# Nanobody substitutions against a DUF2642 protein

How does a binder grip a site that mixes oily side chains, acidic groups and the polar backbone of a β-strand? Nonpolar surfaces favor a close fit, while polar groups that lose contact with water need new partners. The target posing this problem is a DUF2642 domain-containing protein from Bacillaceae, possibly represented here by a single domain.

Target sequence: MPIQYMVIEPYVYHTLRSIVGTEVVIETTRGSIRGNLKDVKPDHVVLVAGDSSFFIRTAEVIWVMPDN

Starting nanobody: EVQLVESGGGLVQPGGSLTLSCAASGFTFSDNPMAWYRQAPGKKRELVAGILPGGSTNYMDSVKGRFTISRDNAKNSVYLQMNSLRAEDTAVYYCATPRPGVILIRFEAARMDLWGQGTLVTVSS

Predicted structure:
Amino acid sequence: MPIQYMVIEPYVYHTLRSIVGTEVVIETTRGSIRGNLKDVKPDHVVLVAGDSSFFIRTAEVIWVMPDN
Amino acid sequence: EVQLVESGGGLVQPGGSLTLSCAASGFTFSDNPMAWYRQAPGKKRELVAGILPGGSTNYMDSVKGRFTISRDNAKNSVYLQMNSLRAEDTAVYYCATPRPGVILIRFEAARMDLWGQGTLVTVSS
């Protein structure tokens, strides 16, 4: 299977950047994770849950929902 | 109240064209991704086309080049232009959107929370 390089649509990218620092739920191809959205880059996002940091490739993200 | 109302289905001959419309209300339409799904008899419901708030589109392989999804934010409406119709396109077509407030990255595997009642498209000679 070829390597997938996914760049987030610019409108969506701007929206995600605007909620950096907030609590979110992220649905990935491997399940859902709740945590603080620490950073958004074109090819990955960083989510902090408890003492753990999760590096999640953009290609594995389905959606992000602000938590409240 | 959130509502999605499809229209434009009907009987058409192979090679013909139809335009489906979906009127939306009860949410900020311009901020929500919209999708068309279809379900043929005995088959699972499948994504046909999707459109993100920024205008980017996604299509299933079998309809690429024949179907076009578009949106008109002023009319709170999404459309599916279907050209070069084939018998295998026969299905009930549904307009759908995820829960308002989610930021959708990709349509594949996405769960849609709000659905219209559907409009039947029959392609028969």
């Amino acid at each position: 299977m070829p390597i997938q390089y996914m760049v987030i649509e610019p409108y969506v990218y701007h929206t995600l950047r605007s909620i950096v620092g907030t609590e979110v739920v992220i649905e990935t191809t491997r399940g859902s994770i709740r945590g603080n959205l620490k950073d958004v880059k074109p090819d990955h996002v960083v989510l902090v849950a408890g003492d753990s940091s999760f590096f999640i490739r953009t290609a594995e993200v389905i959606w992000v929902m602000p938590d409240n | 109240e959130v509502q999605l109302v499809e229209s434009g289905g009907g009987l058409v001959q192979p090679g013909g064209s139809l335009t489906l419309s979906c009127a939306a209300s009860g949410f900020t339409f311009s901020d929500n991704p919209m999708a068309w799904y279809r379900q043929a008899p005995g088959k699972k419901r499948e994504l046909v086309a999707g459109i993100l708030p920024g205008g980017s589109t996604n299509y299933m392989d079998s309809v690429k080049g024949r179907f076009t999804i578009s949106r008109d934010n002023a009319k709170n409406s999404v459309y599916l232009q279907m050209n070069s119709l084939r018998a295998e396109d026969t299905a009930v077509y549904y307009c759908a959107t995820p829960r308002p407030g989610v930021i959708l990255i990709r349509f594949e595997a996405a769960r849609m929370d709000l659905w219209g009642q559907g409009t039947l498209v029959t392609v028969s000679s």

Every structure and binding outcome here comes from computation, not experiment. Residues are numbered sequentially along each chain, without an antibody numbering scheme. All substitutions are in the nanobody, whose binding loops are CDR1, CDR2 and CDR3. Each variant is built on and compared with the parent, meaning the best design so far.

## 1. Pro53Ile and Ala110Ile

What happens when isoleucine replaces both Pro53 in CDR2 and Ala110 in CDR3?

The variant ranks worse, so the starting design remains the parent. There, Pro53 rests against target Tyr11, and Ala110 only grazes target Ile62. The variant has no reliably modelled binding position, and neither substitution can be blamed separately.

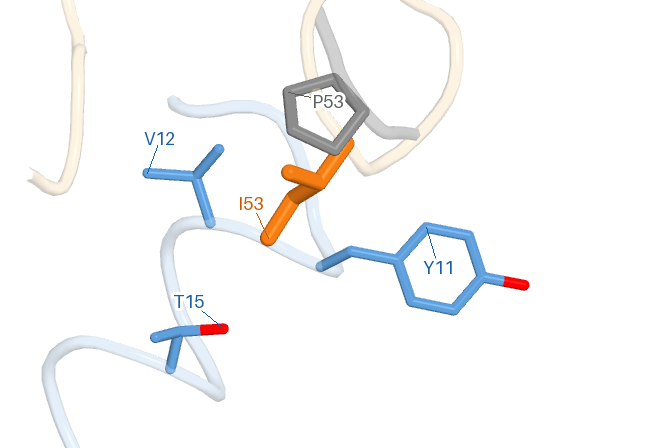
Pro53Ile near target Tyr11, Val12 and Thr15, with the old side chain gray, the new one orange and target residues blue. The close-ups each come from a single predicted structure, whose polar contacts are dashed; a bond that most other predictions lack is treated as absent in the text.

## 2. Ile103Trp and Ile105Thr

How does CDR3 fare with one isoleucine enlarged and another made polar?

Predicted binding is weaker, and the parent stays. Its Ile103 contacts target Thr15, Leu16 and Val64, its Ile105 contacts target Val61 and Ile62, and both form backbone hydrogen bonds to the target strand. Bulk or polarity may disturb this largely nonpolar fit, though the variant's placement is uncertain.

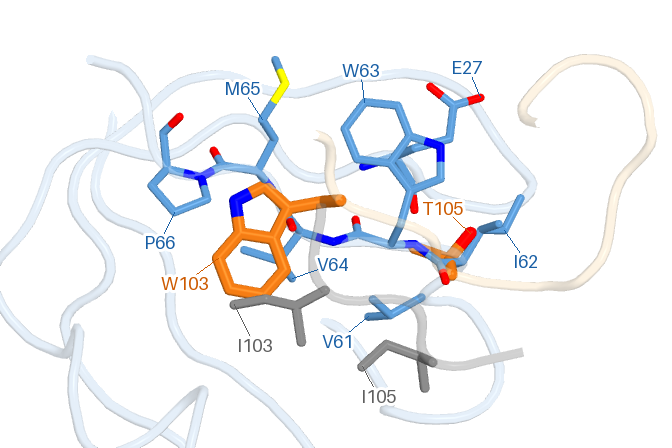
Ile103Trp and Ile105Thr overlaid on the parent's pose, beside target Val61, Ile62, Trp63 and Val64.

## 3. Arg99Leu and Ala110Pro

What follows when CDR3 loses a charge and gains a proline?

The pair underperforms in silico and is dropped. In the parent, Arg99 lies against target Met65, while Ala110 hardly reaches target Ile62. Leucine is shorter than arginine and proline restricts the backbone, but without a dependable model of the complex, either explanation is conjecture.

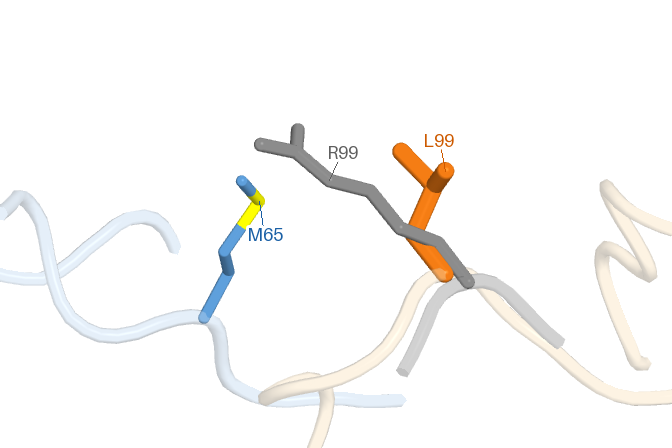
Arg99Leu beside target Met65.

## 4. Leu52Gly and Arg106His

What is the effect of smaller residues at these CDR2 and CDR3 positions?

The predicted effect is negative, leaving the parent unchanged. Its Leu52 touches target Glu9, and its Arg106 contacts target Val61 and Ile62 and hydrogen-bonds to the backbone at Ala59 and Ile62. The replacements may lack the necessary reach, although their contacts cannot be assigned with confidence.

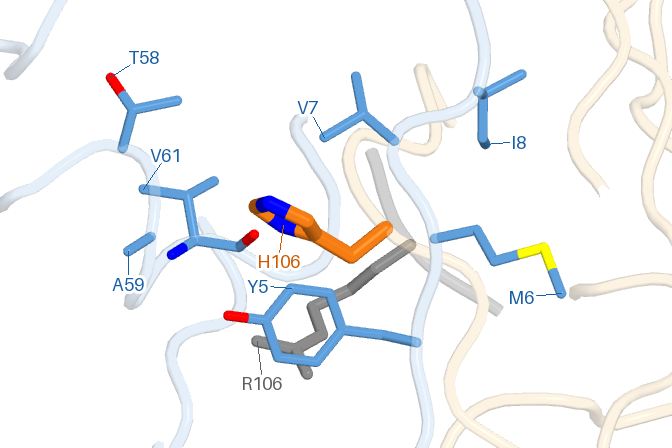
Arg106His near target Met6, Thr58, Ala59 and Val61.

## 5. Ile105Leu

Does exchanging this CDR3 isoleucine for its isomer matter?

Ile105Leu ranks better and becomes part of the parent. Ile105 contacts target Val61 and Ile62. Leu105 gives up the packing on Ile62 but keeps the backbone hydrogen bond to it, and touches target Ile8, Val12, Leu16 and Val61. Branching one carbon farther from the backbone appears to bring the side chain up against the nonpolar face of the target helix.

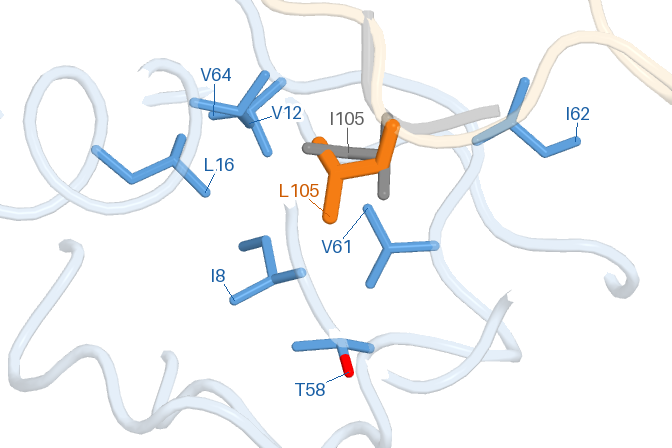
Ile105Leu among target Ile8, Val12, Leu16, Val61 and Ile62.

## 6. Ser56Gly and Arg111Leu

What comes of removing a hydroxyl from CDR2 and a charge from CDR3?

Predicted binding is much weaker, and neither substitution is kept. The parent's Ser56 hydrogen-bonds to target Glu9, whereas Arg111 merely brushes target Trp63. Glycine cannot offer a hydroxyl to the acid, a plausible cost, but the substitutions come together and yield no trustworthy complex.

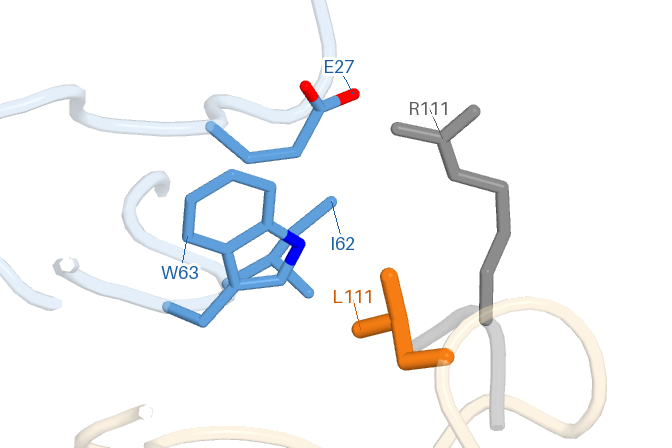
Arg111Leu near target Glu27, Ile62 and Trp63.

## 7. Ser30Arg and Gly101Ala

How does the design respond when small residues in CDR1 and CDR3 grow?

It ranks far worse, so the parent stands. The parent's Ser30 only skims target Tyr11, as Gly101 does target Val64, Met65 and Pro66. These marginal contacts do not explain the loss, and the variant's pose is unresolved. Glycine may permit a loop shape that alanine disfavors.

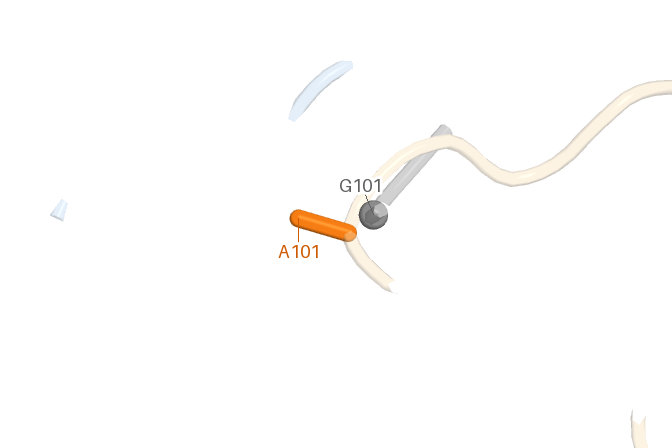
Gly101Ala, with no target residue close enough to be drawn.

## 8. Arg111Tyr

What does an aromatic ring do in place of this CDR3 arginine?

Arg111Tyr is expected to reduce affinity and is set aside. The parent's Arg111 has only a glancing contact with target Trp63, and the tyrosine variant cannot be placed reliably, so the contacts leave this result unexplained.

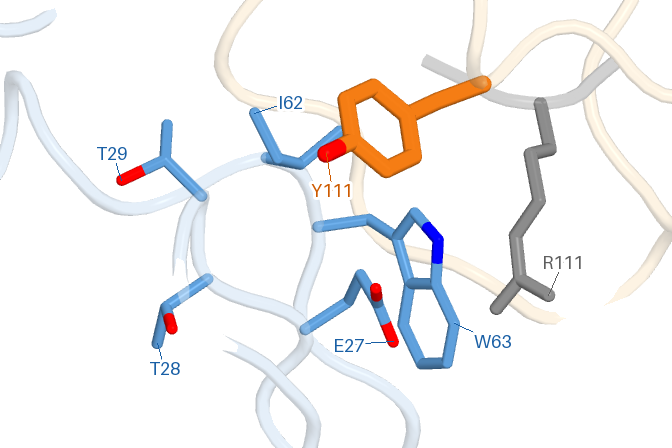
Arg111Tyr near target Glu27, Thr29, Ile62 and Trp63.

## 9. Val102Trp and Arg106Val

What if CDR3 gains bulk at position 102 and loses it at 106?

The predicted effect is strongly negative, and the pair is discarded. In the parent, Val102 sits against target Trp63 and Met65, and Arg106 hydrogen-bonds to the target backbone at Ala59 and Ile62. Tryptophan may crowd the strand, and valine's side chain cannot donate a hydrogen bond. No dependable structure distinguishes these possibilities.

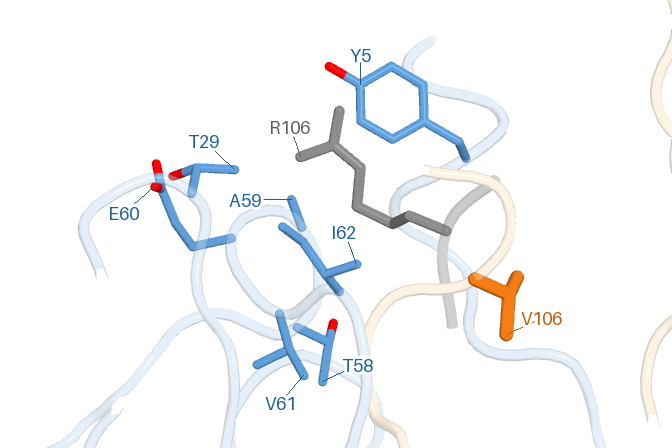
Arg106Val overlaid on the parent's pose, near target Ala59, Glu60, Val61 and Ile62.

## 10. Ile103Tyr

How does tyrosine compare with isoleucine at this CDR3 position?

Ile103Tyr underperforms badly in silico, so isoleucine stays. Ile103 meets target Thr15 and Leu16 while its backbone pairs with target Val64. The variant's binding position is uncertain, but a residue held by strand pairing probably has little freedom to make room for a long, rigid side chain.

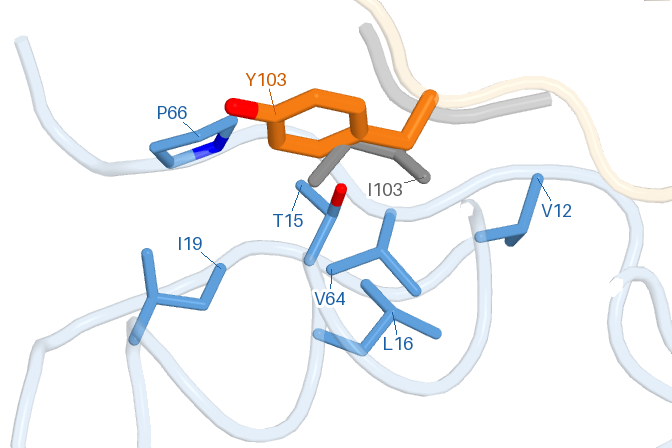
Ile103Tyr among target Thr15, Leu16, Ile19 and Val64.

## 11. Gly54Asn and Ile103Trp

What about tryptophan at that position, together with asparagine in CDR2?

This variant ranks far worse and is not carried forward. The parent's Gly54 lies at the fringe of target Glu9 and Tyr11, and its Ile103 rests on the target helix. No convincing pose emerges. Every variant with an aromatic residue at 103 loses ground, suggesting limited room, though Gly54Asn may contribute here.

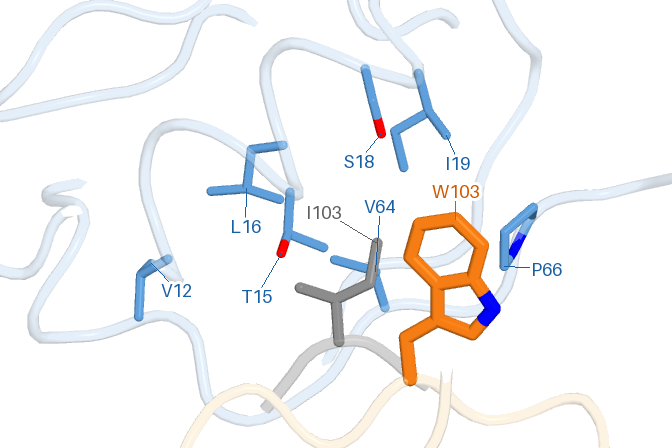
Ile103Trp among target Thr15, Leu16, Ile19 and Val64.

## 12. Leu52Tyr and Arg111Tyr

What results from placing tyrosine in both CDR2 and CDR3?

The pair outperforms the parent in silico, and both substitutions are carried forward. Tyr52 keeps leucine's contact with target Glu9 and adds target Val12. Tyr111 lies against target Glu27 and Ile62, whereas arginine only grazes Trp63. Meanwhile, binder Leu104 and Ala109 lose contact with target Ile62.

Because Arg111Tyr alone ranks worse, Leu52Tyr appears helpful in this combination, perhaps by covering more of the helix. Its effect alone is untested.

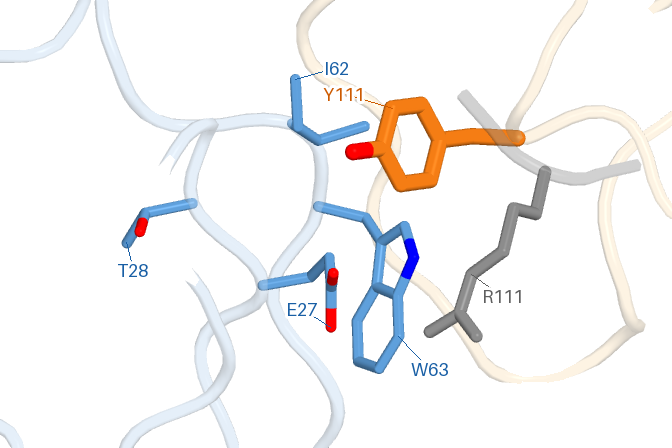
Arg111Tyr beside target Glu27, Thr28, Ile62 and Trp63.

## 13. Leu105Ile and Tyr111Arg

With Tyr52 in place, what happens when these CDR3 positions return to their starting residues?

Predicted binding is far weaker, so the parent keeps Leu105 and Tyr111. Ile105 retains leucine's contacts and adds target Ile62 and Trp63, while Arg111 retains tyrosine's and forms a salt bridge with target Glu27. Binder Leu104 and Arg106 also gain contacts, but Pro53 parts from target Tyr11.

These changes do not readily explain so large a drop. Extra contacts, even a salt bridge, need not mean a better fit.

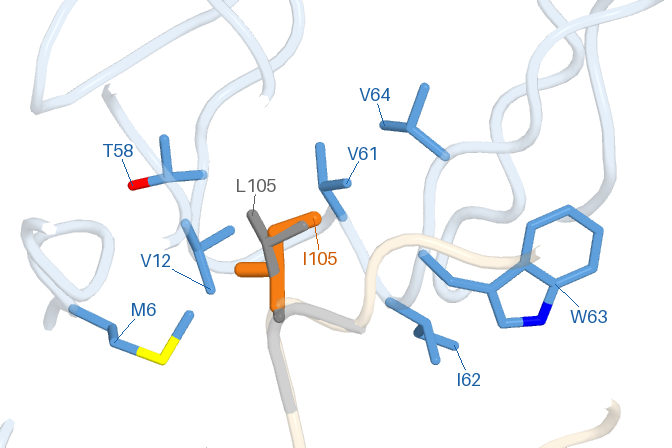
Leu105Ile among target Val12, Val61, Ile62 and Trp63.

## 14. Pro53Asn and Val102Phe

How do an amide in CDR2 and a phenyl ring in CDR3 fare together?

They are expected to reduce affinity sharply, and the parent is retained. Asn53 touches target Tyr11 as proline does, and Phe102 touches target Trp63 and Met65 as valine does. Binder Ile103 gains packing on target Val64. The contacts therefore offer no clear cause, and neither substitution is isolated.

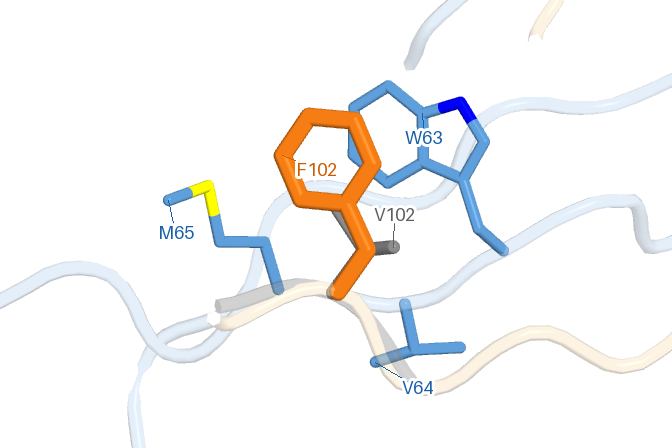
Val102Phe beside target Trp63, Val64 and Met65.

## 15. Pro53Leu and Glu108Val

What do branched nonpolar residues do in place of a CDR2 proline and a CDR3 glutamate?

Predicted binding is much stronger, and both substitutions enter the parent. Leu53 keeps the contact with target Tyr11 and extends to Thr15. Val108 settles against target Ile62, which glutamate scarcely reaches, and binder Leu104 regains its contact there. Better nonpolar coverage of helix and strand is a likely reason, although the credit cannot be divided.

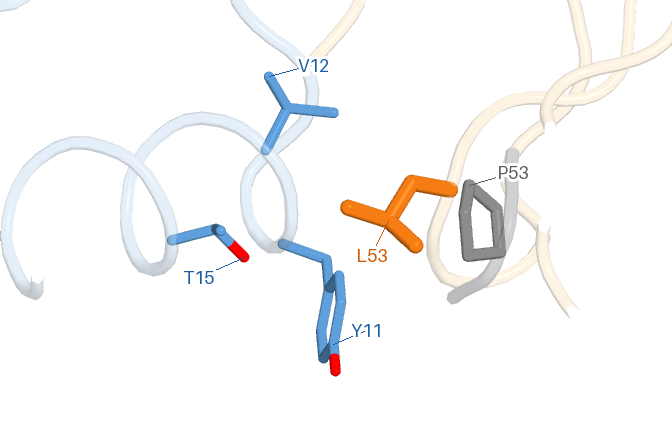
Pro53Leu beside target Tyr11, Val12 and Thr15.

## 16. Val102Phe

What does phenylalanine at this CDR3 position do on its own?

Val102Phe ranks far worse, so valine stays. Both residues contact target Trp63 and Met65, but their neighbors change. Binder Arg99 loses target Met65, and binder Leu104 loses target Ile62 and Trp63. In exchange, Ile103 gains packing on target Val64, and Tyr111 hydrogen-bonds to target Glu27. The ring may alter how the loop sits, consistent with the losses in the other variants with an aromatic residue here.

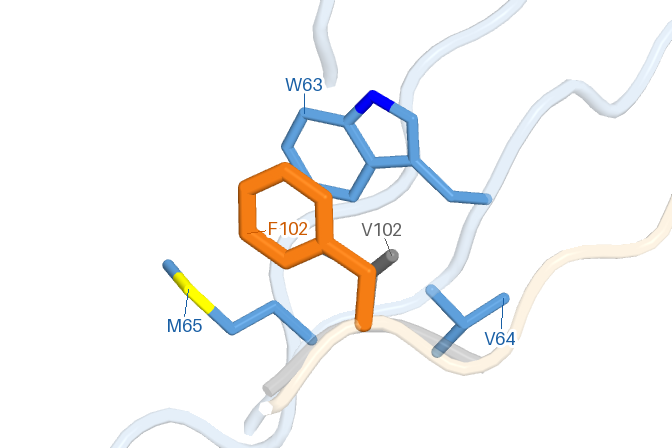
Val102Phe with target Trp63, Val64 and Met65.

## 17. Leu53Gly and Ser56His

What happens when CDR2 loses one side chain and has another enlarged?

The predicted effect is strongly negative, and the parent is unchanged. Leu53 covers target Tyr11 and Thr15, whereas Gly53 makes only faint contact with Tyr11. His56 preserves serine's packing and hydrogen bond with target Glu9. Lost helix coverage is the more visible explanation, but a cost from histidine cannot be excluded.

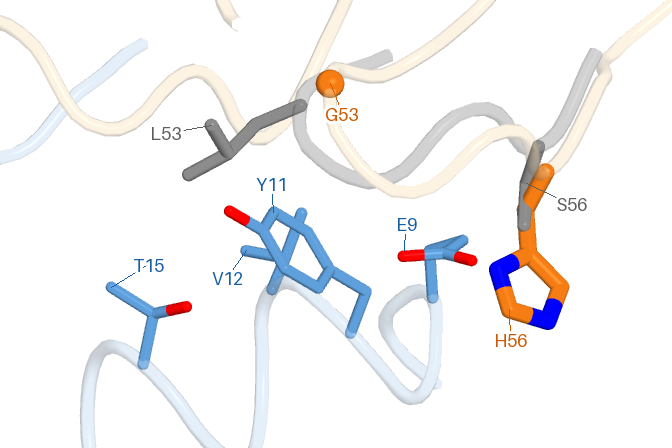
Leu53Gly and Ser56His near target Glu9, Tyr11, Val12 and Thr15.

## What the predictions favor

The best design is variant 15, which carries Leu52Tyr, Pro53Leu, Ile105Leu, Glu108Val and Arg111Tyr. It ranks far better than the start, and its interface is modelled with confidence.

Final sequence: EVQLVESGGGLVQPGGSLTLSCAASGFTFSDNPMAWYRQAPGKKRELVAGIYLGGSTNYMDSVKGRFTISRDNAKNSVYLQMNSLRAEDTAVYYCATPRPGVILLRFVAAYMDLWGQGTLVTVSS

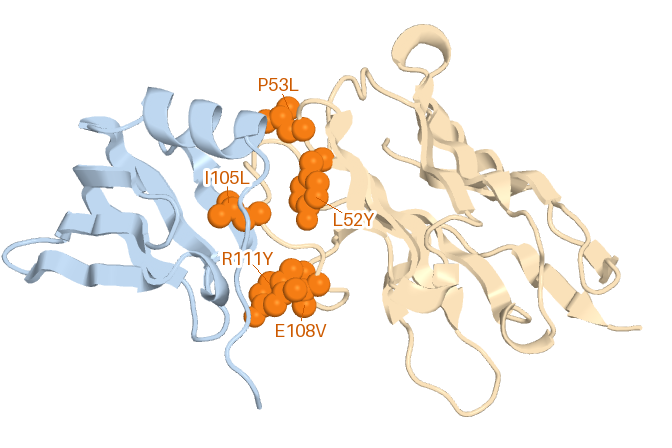
The whole final complex, with the target pale blue, the binder pale orange and side chains that differ from the start as orange spheres.

The predictions favor a CDR3 that pairs with the target strand, through backbone hydrogen bonds from Ile103 to target Val64 and from Leu105 and Arg106 to target Ile62. Aliphatic side chains suit this stretch: valine at 102, isoleucine at 103 and leucine at 105, where a single substitution supports the choice. Binder Leu104, Val108 and Tyr111 gather around target Ile62, while Arg99 reaches target Met65 and Arg106 bonds to the backbone of target Ala59.

In CDR2, the favored arrangement puts tyrosine at 52 and leucine at 53 against the target helix, with a hydrogen-bonding residue at 56 facing target Glu9. These preferences rest on paired substitutions, so they are less certain individually.

The predictions argue most directly against aromatic residues at binder positions 102 and 103. Variants that put glycine at 52, 53 or 56, shorten Arg106 or replace Gly101 also rank worse, though always alongside another substitution. Overall, the modelled site favors backbone pairing surrounded by nonpolar side chains of the right size and shape.